The target was a nuclear transport factor 2 family protein from Methylophaga, with the sequence: MINDIAQFVESWLTAWNQHDLPEIMSHYSDKLEIYSPMLIKLGITATGKLQGKPVIAEYWQQALIKFPDLHFKLSQVTVGVDCLAISYQSVLNLPATEIMFWDTTGQIYKVIACYGVDRENTL

The starting design was a 63-residue minibinder: SEREKLERNLAFYEKSAAAMKEALEKGDSSDFGGMSMEMLTEFYDLTSKRIDELKAQLAELDQ

The two are predicted to dock like this:
């Protein structure tokens, strides 16, 4: 379980903003699965689901390569039952919210990624 | 240090590649949600390329 939400969020943002992939992945369970519309848009999966720490790490590494100036700016954190939602400004000022579920060891095992829409796009 | 960062990254990616290689050799991607062998091969190849790049960078530090 995660005992200090503020400490977790600070550690997670720092790891991403330092582009430190091993440190990013240290927040996650070996059983990690993620759901993101970007997986569909990029043609990585038809379902928008990716499972397994090794393949998710490679997917996130490609994002770090594509955006060498990546810097997430925190907007809000909300907490649920064994989960939290981190809202932040992502690359290109894209609003993002990641809903993260943790296990009894405090590692994130499931992520649902949501992104802002605008009136010119059908999302 | 630069060396310590490269070594940590190399160890991470070597563990990742080993897990992918085992699944490819068994023809069993259940740990990866049943990912196709073709896509798992592509991810394995990308990770392997990164390992080679890290090894080359470490070799340059040893000069």
């Amino acid at each position: 379980m995660i005992n200090d939400i503020a400490q977790f969020v600070e550690s997670w943002l720092t790891a991403w903003n330092q582009h430190d992939l091993p440190e990013i992945m240290s927040h996650y369970s070996d059983k990690l699965e993620i759901y993101s519309p970007m997986l569909i848009k990029l043609g990585i999966t038809a379902t928008g689901k990716l499972q397994g720490k090794p393949v998710i790490a490679e997917y996130w590494q490609q994002a770090l390569i594509k955006f060498p100036d990546l810097h997430f700016k925190l907007s809000q954190v909300t907490v649920g039952v064994d989960c939290l939602a981190i809202s932040y400004q992502s690359v290109l000022n894209l609003p993002a919210t990641e809903i993260m579920f943790w296990d009894t060891t405090g590692q994130i095992y499931k992520v649902i990624a949501c992104y802002g829409v605008d009136r010119e796009n059908t999302l | 240090s630069e060396r310590e960062k490269l070594e940590r990254n190399l160890a991470f990616y070597e563990k990742s590649a080993a897990a992918m290689k085992e699944a490819l050799e068994k023809g069993d991607s259940s740990d990866f949600g049943g990912m196709s062998m073709e896509m798992l091969t592509e991810f394995y190849d990308l990770t392997s390329k990164r390992i080679d790049e890290l090894k080359a960078q470490l070799a340059e530090l040893d000069q």

The site combined two helical stretches of the target with nearby loops and strands. Target Leu21, Pro22, Met25 and Ala57 formed one nonpolar patch and Ile44, Pro54 and Val55 another, while Asp20, Glu58 and Gln61 offered polar partners. The binder covered these with two helices and the intervening loop. All structures and binding effects described here were predicted by computation, and none was measured. Each variant was made from, and compared with, the best binder so far, termed the template.

## Variant 1

In p.Tyr13Asn + p.Met39Lys + p.Phe43His, three interface residues changed. Tyr13, on the first helix, had touched target Leu21 and hydrogen-bonded to Gln61. On the second, Met39 and Phe43 had met target Ile44, with Phe43 also covering Val55 and Glu58. Predicted affinity fell. The binder adopted a different pose, with Asn13, Lys39 and His43 hydrogen-bonded to target Gln61, the Leu42 backbone and Glu58, respectively. These bonds apparently did not make up for the lost aromatic packing.

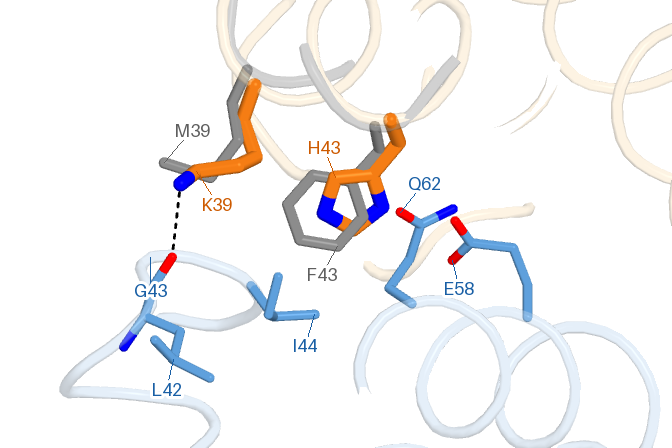
Mutations p.Phe43His and p.Met39Lys near target Leu42, Ile44 and Glu58, with the old binder laid onto the new pose (old side chains gray, new ones orange, target residues blue). Each close-up shows one of several predicted models, with close polar atoms joined by dashes; the description keeps to bonds found in a majority of the models.

## Variant 2

The mutations p.Met20Ile + p.Phe32Gln + p.Thr47Lys replaced a methionine against target Pro54, a loop phenylalanine over Gly52, Pro54 and Val55, and a threonine hydrogen-bonded to Glu58. Predicted affinity was far lower, and the binder could not be placed reliably, leaving the responsible mutation unidentified.

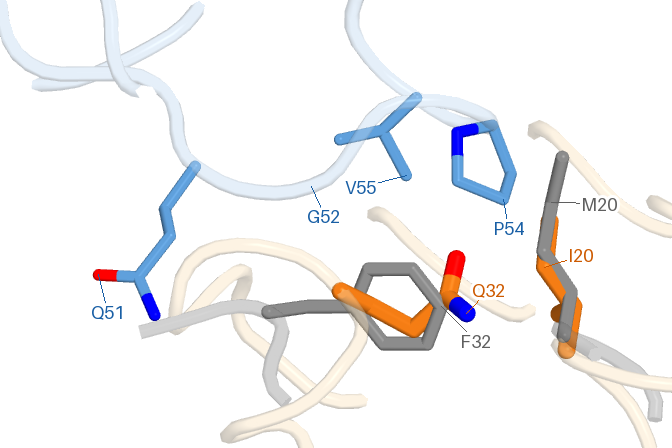
Mutations p.Phe32Gln and p.Met20Ile near target Gly52, Pro54 and Val55, with the variant laid onto the template's pose.

## Variant 3

Alone, p.Phe32His altered the loop ring that covered target Gly52, Pro54 and Val55. The prediction was essentially unchanged. His32 hydrogen-bonded to target Glu58 in a shifted pose. New bonds from binder Lys5 and Asn9 to target Gln18 and Asp20 may have offset contacts lost at Pro54 and Gln61.

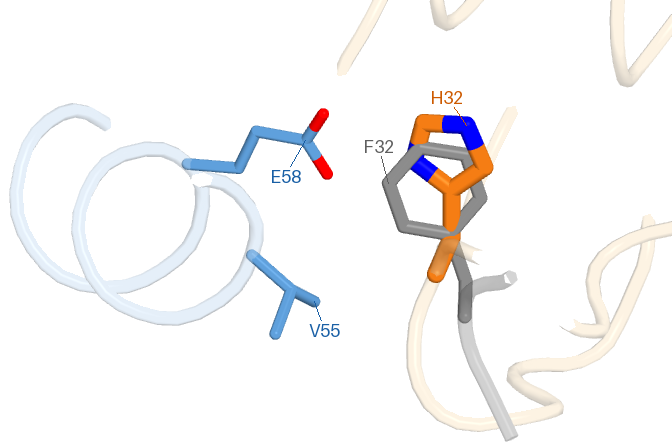
Mutation p.Phe32His beside target Val55 and Glu58, with the old binder laid onto the new pose.

## Variant 4

With p.Met39Lys, a charged residue replaced the methionine resting on target Ile44. Predicted affinity stayed about level. Lys39 only grazed target Gly43 and Ile44, suggesting that the methionine's packing had contributed little.

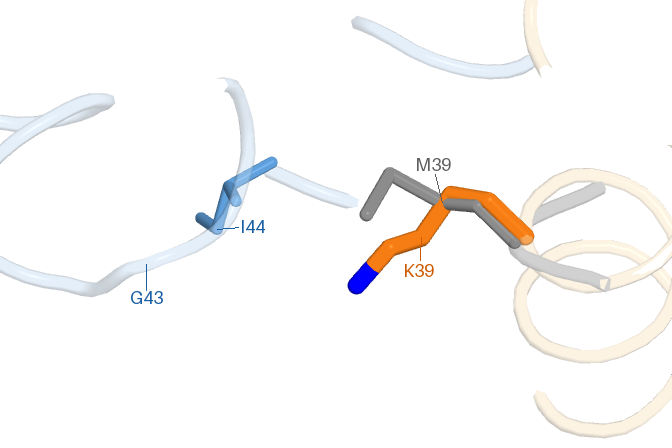
Mutation p.Met39Lys beside target Gly43 and Ile44.

## Variant 5

The set p.Ser30Ala + p.Phe43Leu + p.Leu46Tyr changed a loop serine that skimmed target Gln51, the ring over Ile44, Val55 and Glu58, and a leucine against Glu58. The modelled interface deteriorated sharply. Leu43 no longer reached target Ile44, Tyr46 added Gln62, and binder Tyr13 lost its packing against target Gln61. Reduced coverage at position 43 was a plausible cause, although it was not isolated.

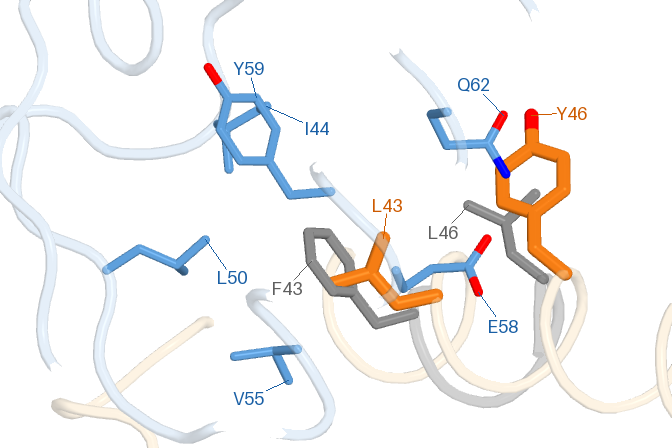
Mutations p.Phe43Leu and p.Leu46Tyr near target Ile44, Val55, Glu58 and Gln62.

## Variant 6

The mutation p.Tyr13Met removed the ring that contacted target Leu21 and Gln61. It was predicted to weaken binding greatly. Met13 retained only packing against Gln61, and the pose shifted, losing contacts with target Met25 and Pro54 while gaining others at Gln18 and Asp20. A flexible chain probably braced the first helix less well than a ring.

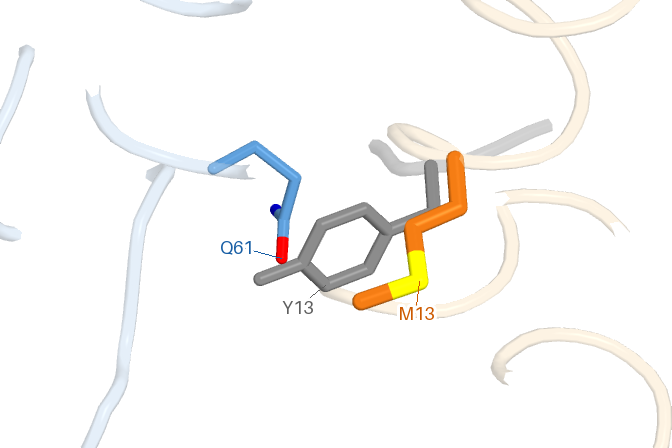
Mutation p.Tyr13Met beside target Gln61, with the old binder laid onto the new pose.

## Variant 7

In p.Arg8Glu + p.Ser16Gly + p.Phe32Gln, the original residues had supplied a salt bridge to target Asp20, contact with Pro54, and cover for Gly52, Pro54 and Val55. The variant came out behind in the prediction. Glu8 had no lasting partner, Gly16 scarcely reached Pro54, and Gln32 touched Val55 while forming a backbone hydrogen bond with target Gln51. Both the charge reversal near Asp20 and the uncovering of Pro54 could have contributed.

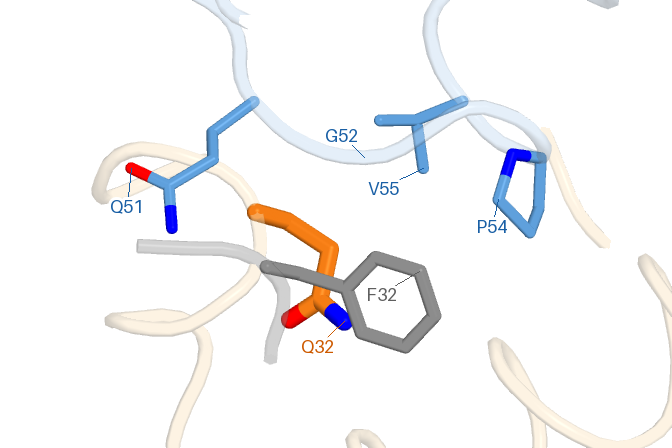
Mutation p.Phe32Gln beside target Gln51, Gly52, Pro54 and Val55.

## Variant 8

Of the residues changed by p.Met37Ile + p.Met39Ile + p.Lys49Glu, only Met39 had a steady contact, with target Ile44. Predicted affinity hardly moved. Ile39 made only glancing contact and the other two remained unengaged, consistent with peripheral roles. Packing gained elsewhere, at target Leu50, Pro54 and Gln62, brought no evident net benefit.

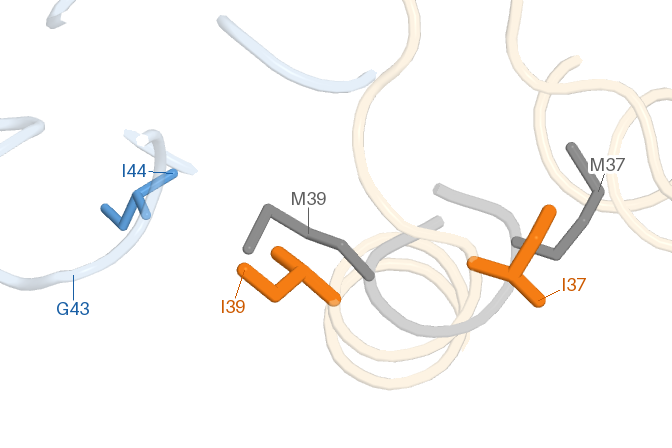
Mutations p.Met39Ile and p.Met37Ile with target Gly43 and Ile44.

## Variant 9

Here p.Tyr13Asn was made alone, replacing the ring against target Leu21 and Gln61. Predicted affinity fell steeply, and no dependable pose emerged. A short amide probably could not replace the ring's nonpolar surface, though the milder loss in variant 1 showed that context mattered.

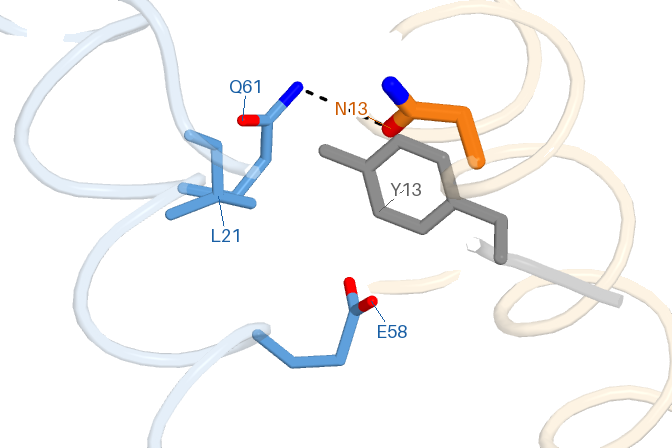
Mutation p.Tyr13Asn with target Leu21, Glu58 and Gln61.

## Variant 10

The combination p.Ser16Phe + p.Ser30Thr + p.Thr47Tyr enlarged three small residues, which had respectively touched target Pro54, brushed Gln51 and hydrogen-bonded to Glu58. It came out far behind in the prediction, with no reliable placement. Bulky rings at positions 16 and 47 may have crowded the target, but neither was tested alone.

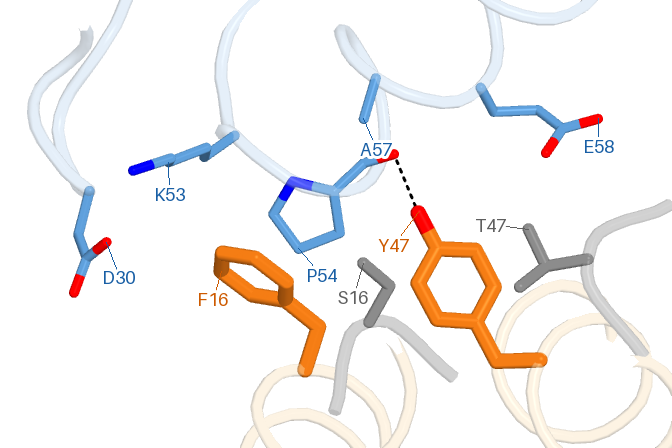
Mutations p.Thr47Tyr and p.Ser16Phe near target Lys53, Pro54, Ala57 and Glu58.

## Variant 11

The mutation p.Asn9Glu changed a first-helix residue lying against target Pro22. Predicted affinity was lower. Glu9 kept that contact, while binder Tyr13 lost packing against target Gln61 and a few contacts appeared elsewhere. The contacts gave no clear explanation, although repulsion from nearby target Asp20 was possible.

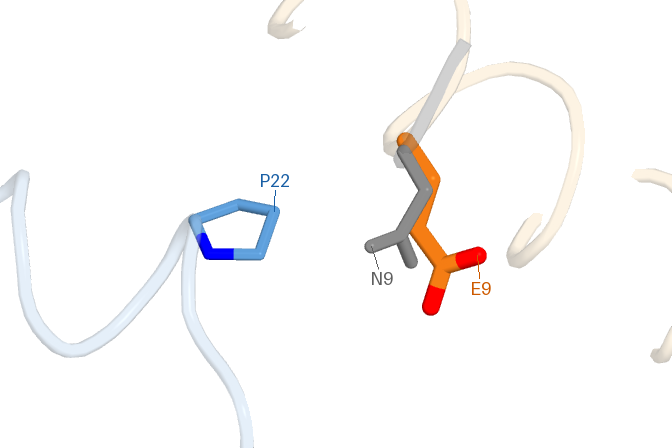
Mutation p.Asn9Glu beside target Pro22.

## Variant 12

With p.Phe12Arg, a cation replaced the ring seated among target Leu21, Pro22, Met25 and Ala57. The modelled interface deteriorated severely. The binder took another pose, in which Arg12 merely brushed target His19 and Pro68. The nonpolar patch was probably unable to accommodate a buried charge.

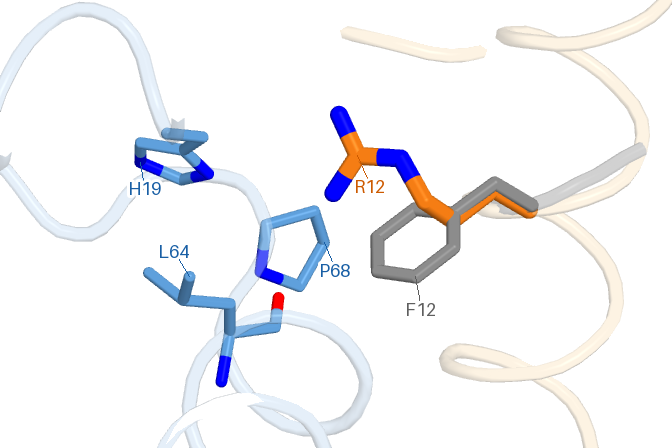
Mutation p.Phe12Arg near target His19, Leu64 and Pro68, with the old binder laid onto the new pose.

## Variant 13

The mutation p.Arg50Thr shortened a second-helix residue that formed a salt bridge with target Glu58 and lay against Gln61. Predicted affinity rose, and this variant became the template. Thr50 only skimmed Gln61, while binder Leu46 gained contact with target Gln62. These contacts did not readily explain the gain. An exposed salt bridge may have repaid little of the cost of ordering and desolvating arginine.

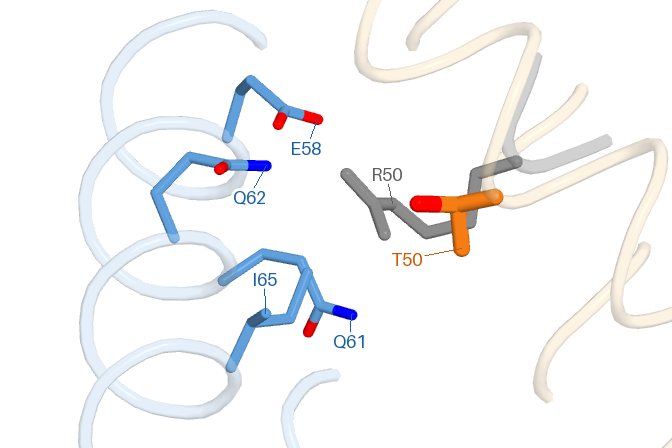
Mutation p.Arg50Thr near target Glu58, Gln61 and Gln62.

## Variant 14

On the new template, p.Phe32Tyr added a hydroxyl to the ring over target Gly52, Pro54 and Val55. Predicted affinity was much lower. Tyr32 made a backbone hydrogen bond with target Gln51 but lost Pro54, suggesting that in this background the loop accommodated the hydroxyl at the expense of packing.

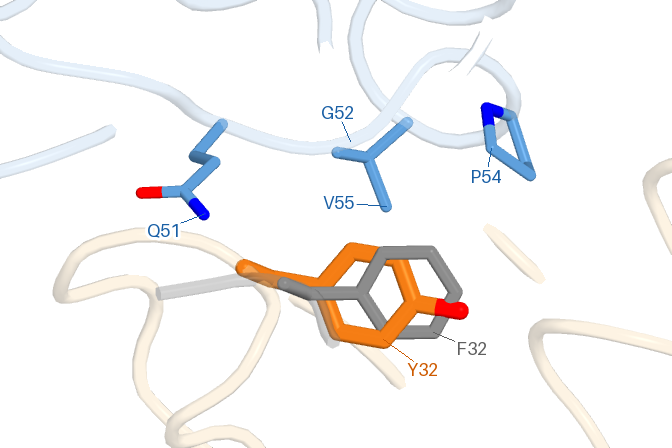
Mutation p.Phe32Tyr beside target Gln51, Gly52, Pro54 and Val55.

## Variant 15

The mutation p.Thr47Met replaced a threonine that hydrogen-bonded to target Glu58 through both side chain and backbone. It was predicted to weaken binding. Met47 simply rested against Glu58, and binder Leu46 lost contact with that residue. The carboxylate likely preferred a compact hydroxyl donor to a long nonpolar chain.

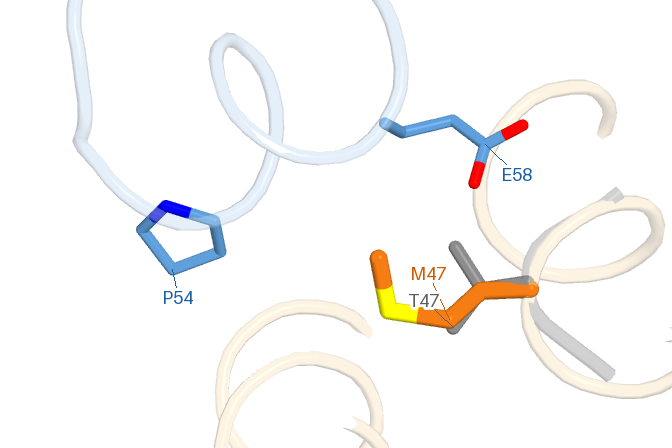
Mutation p.Thr47Met near target Pro54 and Glu58.

## Variant 16

In p.Tyr13Phe + p.Phe32Tyr + p.Met39Lys, the outgoing residues had contacted target Leu21 and Gln61, the surface around Pro54, and Ile44, respectively. The modelled interface improved, and all three mutations entered the template. Phe13 lay against Leu21 and Gln61, Tyr32 covered Gly52, Pro54 and Val55, and Lys39 both touched Ile44 and hydrogen-bonded to its backbone. Binder Lys5 and Thr50 gained hydrogen bonds to the target's Gln18 backbone and Glu58, and binder Phe43 reached target Leu50.

Singly, p.Phe32Tyr had been strongly unfavorable and p.Met39Lys neutral, the latter in the starting design. The mutations therefore seemed to depend on one another, and p.Tyr13Phe, never tested alone, could not be given the credit.

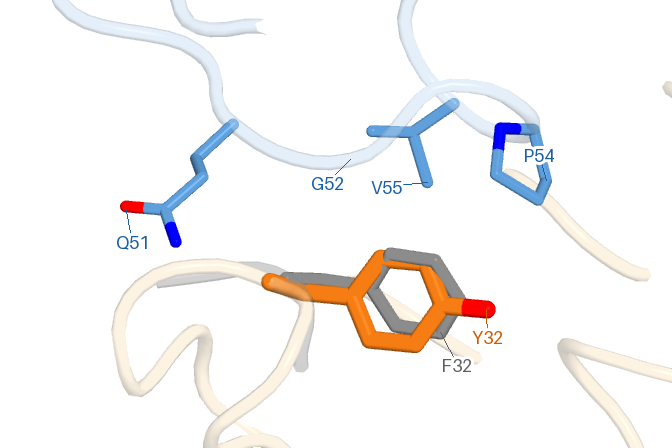
Mutation p.Phe32Tyr with target Gln51, Gly52, Pro54 and Val55.

## Variant 17

Next, p.Tyr32Leu exchanged the ring spanning target Gly52, Pro54 and Val55 for a branched aliphatic chain. Predicted affinity fell. Leu32 reached only Pro54, and among other rearrangements binder Phe12 and Lys39 lost packing against target Leu21 and Ile44. Leucine was probably too small to span this surface.

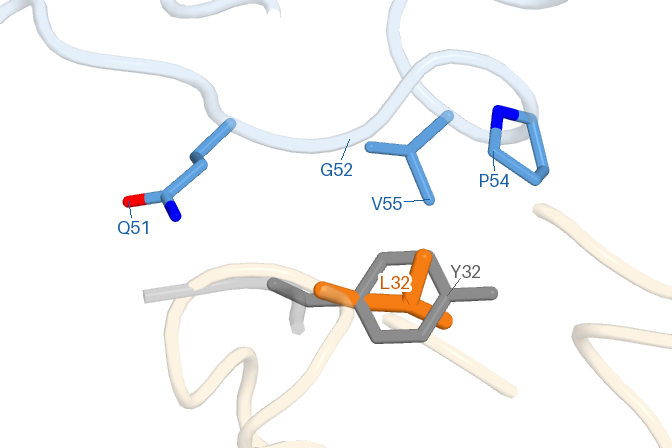
Mutation p.Tyr32Leu beside target Gln51, Gly52, Pro54 and Val55.

## Variant 18

The set p.Phe13Pro + p.Phe43Leu + p.Leu46Phe altered the ring against target Leu21 and Gln61, the ring over Ile44, Leu50, Val55 and Glu58, and the leucine beside Glu58. Predicted affinity was far lower, and the pose was uncertain. Proline may have disrupted the first helix, although p.Phe43Leu had also accompanied a large loss in variant 5.

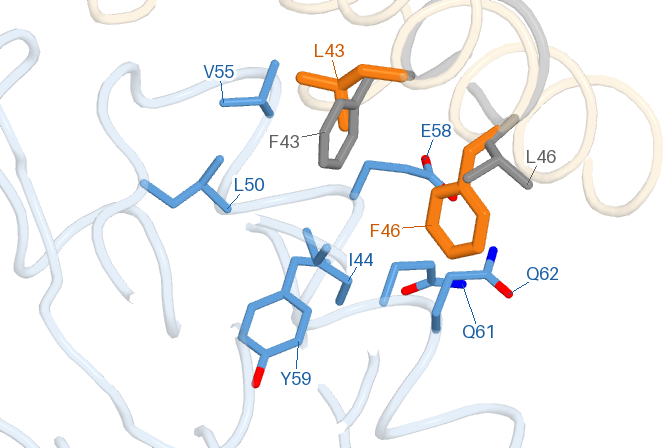
Mutations p.Phe43Leu and p.Leu46Phe near target Ile44, Leu50, Val55 and Glu58, with the variant laid onto the template's pose.

## Variant 19

The mutations p.Phe12Val + p.Tyr32Phe + p.Lys39Glu changed the ring on the target's Leu21 patch, the ring over Gly52, Pro54 and Val55, and the lysine bonded to Ile44. The prediction was about even, and the template was retained. Val12 touched only target Pro22, Phe32 kept Pro54 and Val55, and Glu39 scarcely met Ile44. New packing of binder Arg8 against target Pro22, and of binder Phe13 against target Ala57 and Glu58, may have compensated.

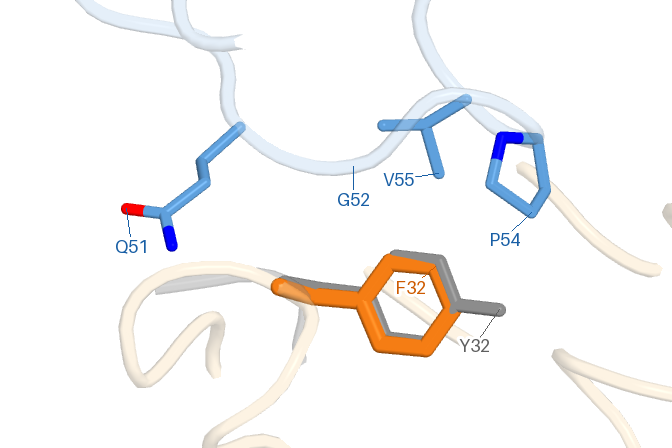
Mutation p.Tyr32Phe beside target Gln51, Gly52, Pro54 and Val55.

## The resulting design

The best design overall was variant 16: SEREKLERNLAFFEKSAAAMKEALEKGDSSDYGGMSMEKLTEFYDLTSKTIDELKAQLAELDQ

It carried p.Tyr13Phe + p.Phe32Tyr + p.Met39Lys + p.Arg50Thr. Its predicted affinity was far higher than that of the starting design, and its interface was modelled with confidence.

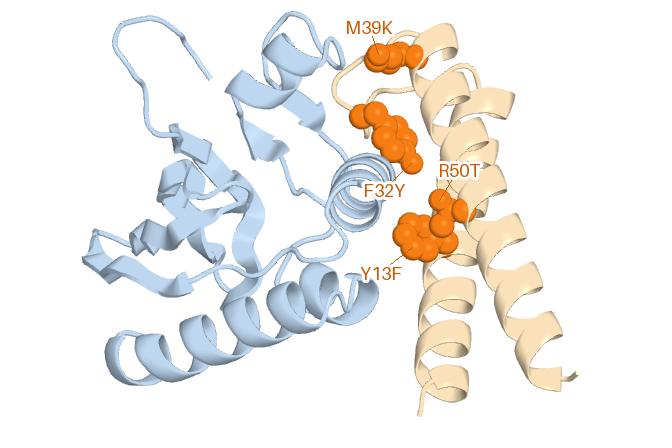
The final complex, with the target pale blue, the binder pale orange and side chains that differ from the start shown as orange spheres.

The predictions favored a binder that laid aromatic side chains across the target's nonpolar patches. Binder position 13 did best with phenylalanine or tyrosine against target Leu21 and Gln61. Position 32 suited a ring near target Pro54 and Val55, with histidine tolerated and tyrosine favorable only in combination. Every variant lacking Phe43 came out behind, although each carried other mutations. Position 12 suited a nonpolar residue against target Pro22, with valine tolerated alongside other changes.

Around this core, the predictions favored threonine at binder positions 47 and 50 near target Glu58 and, less directly, a small residue at 16 and Arg8 opposite target Asp20. Position 39 was permissive. The changes to avoid, on this computed evidence, were arginine at 12, loss of the ring at 13, leucine at 32, methionine at 47 and glutamate at 9, and probably also glutamate at 8, glutamine at 32 and bulky rings at 16 or 47.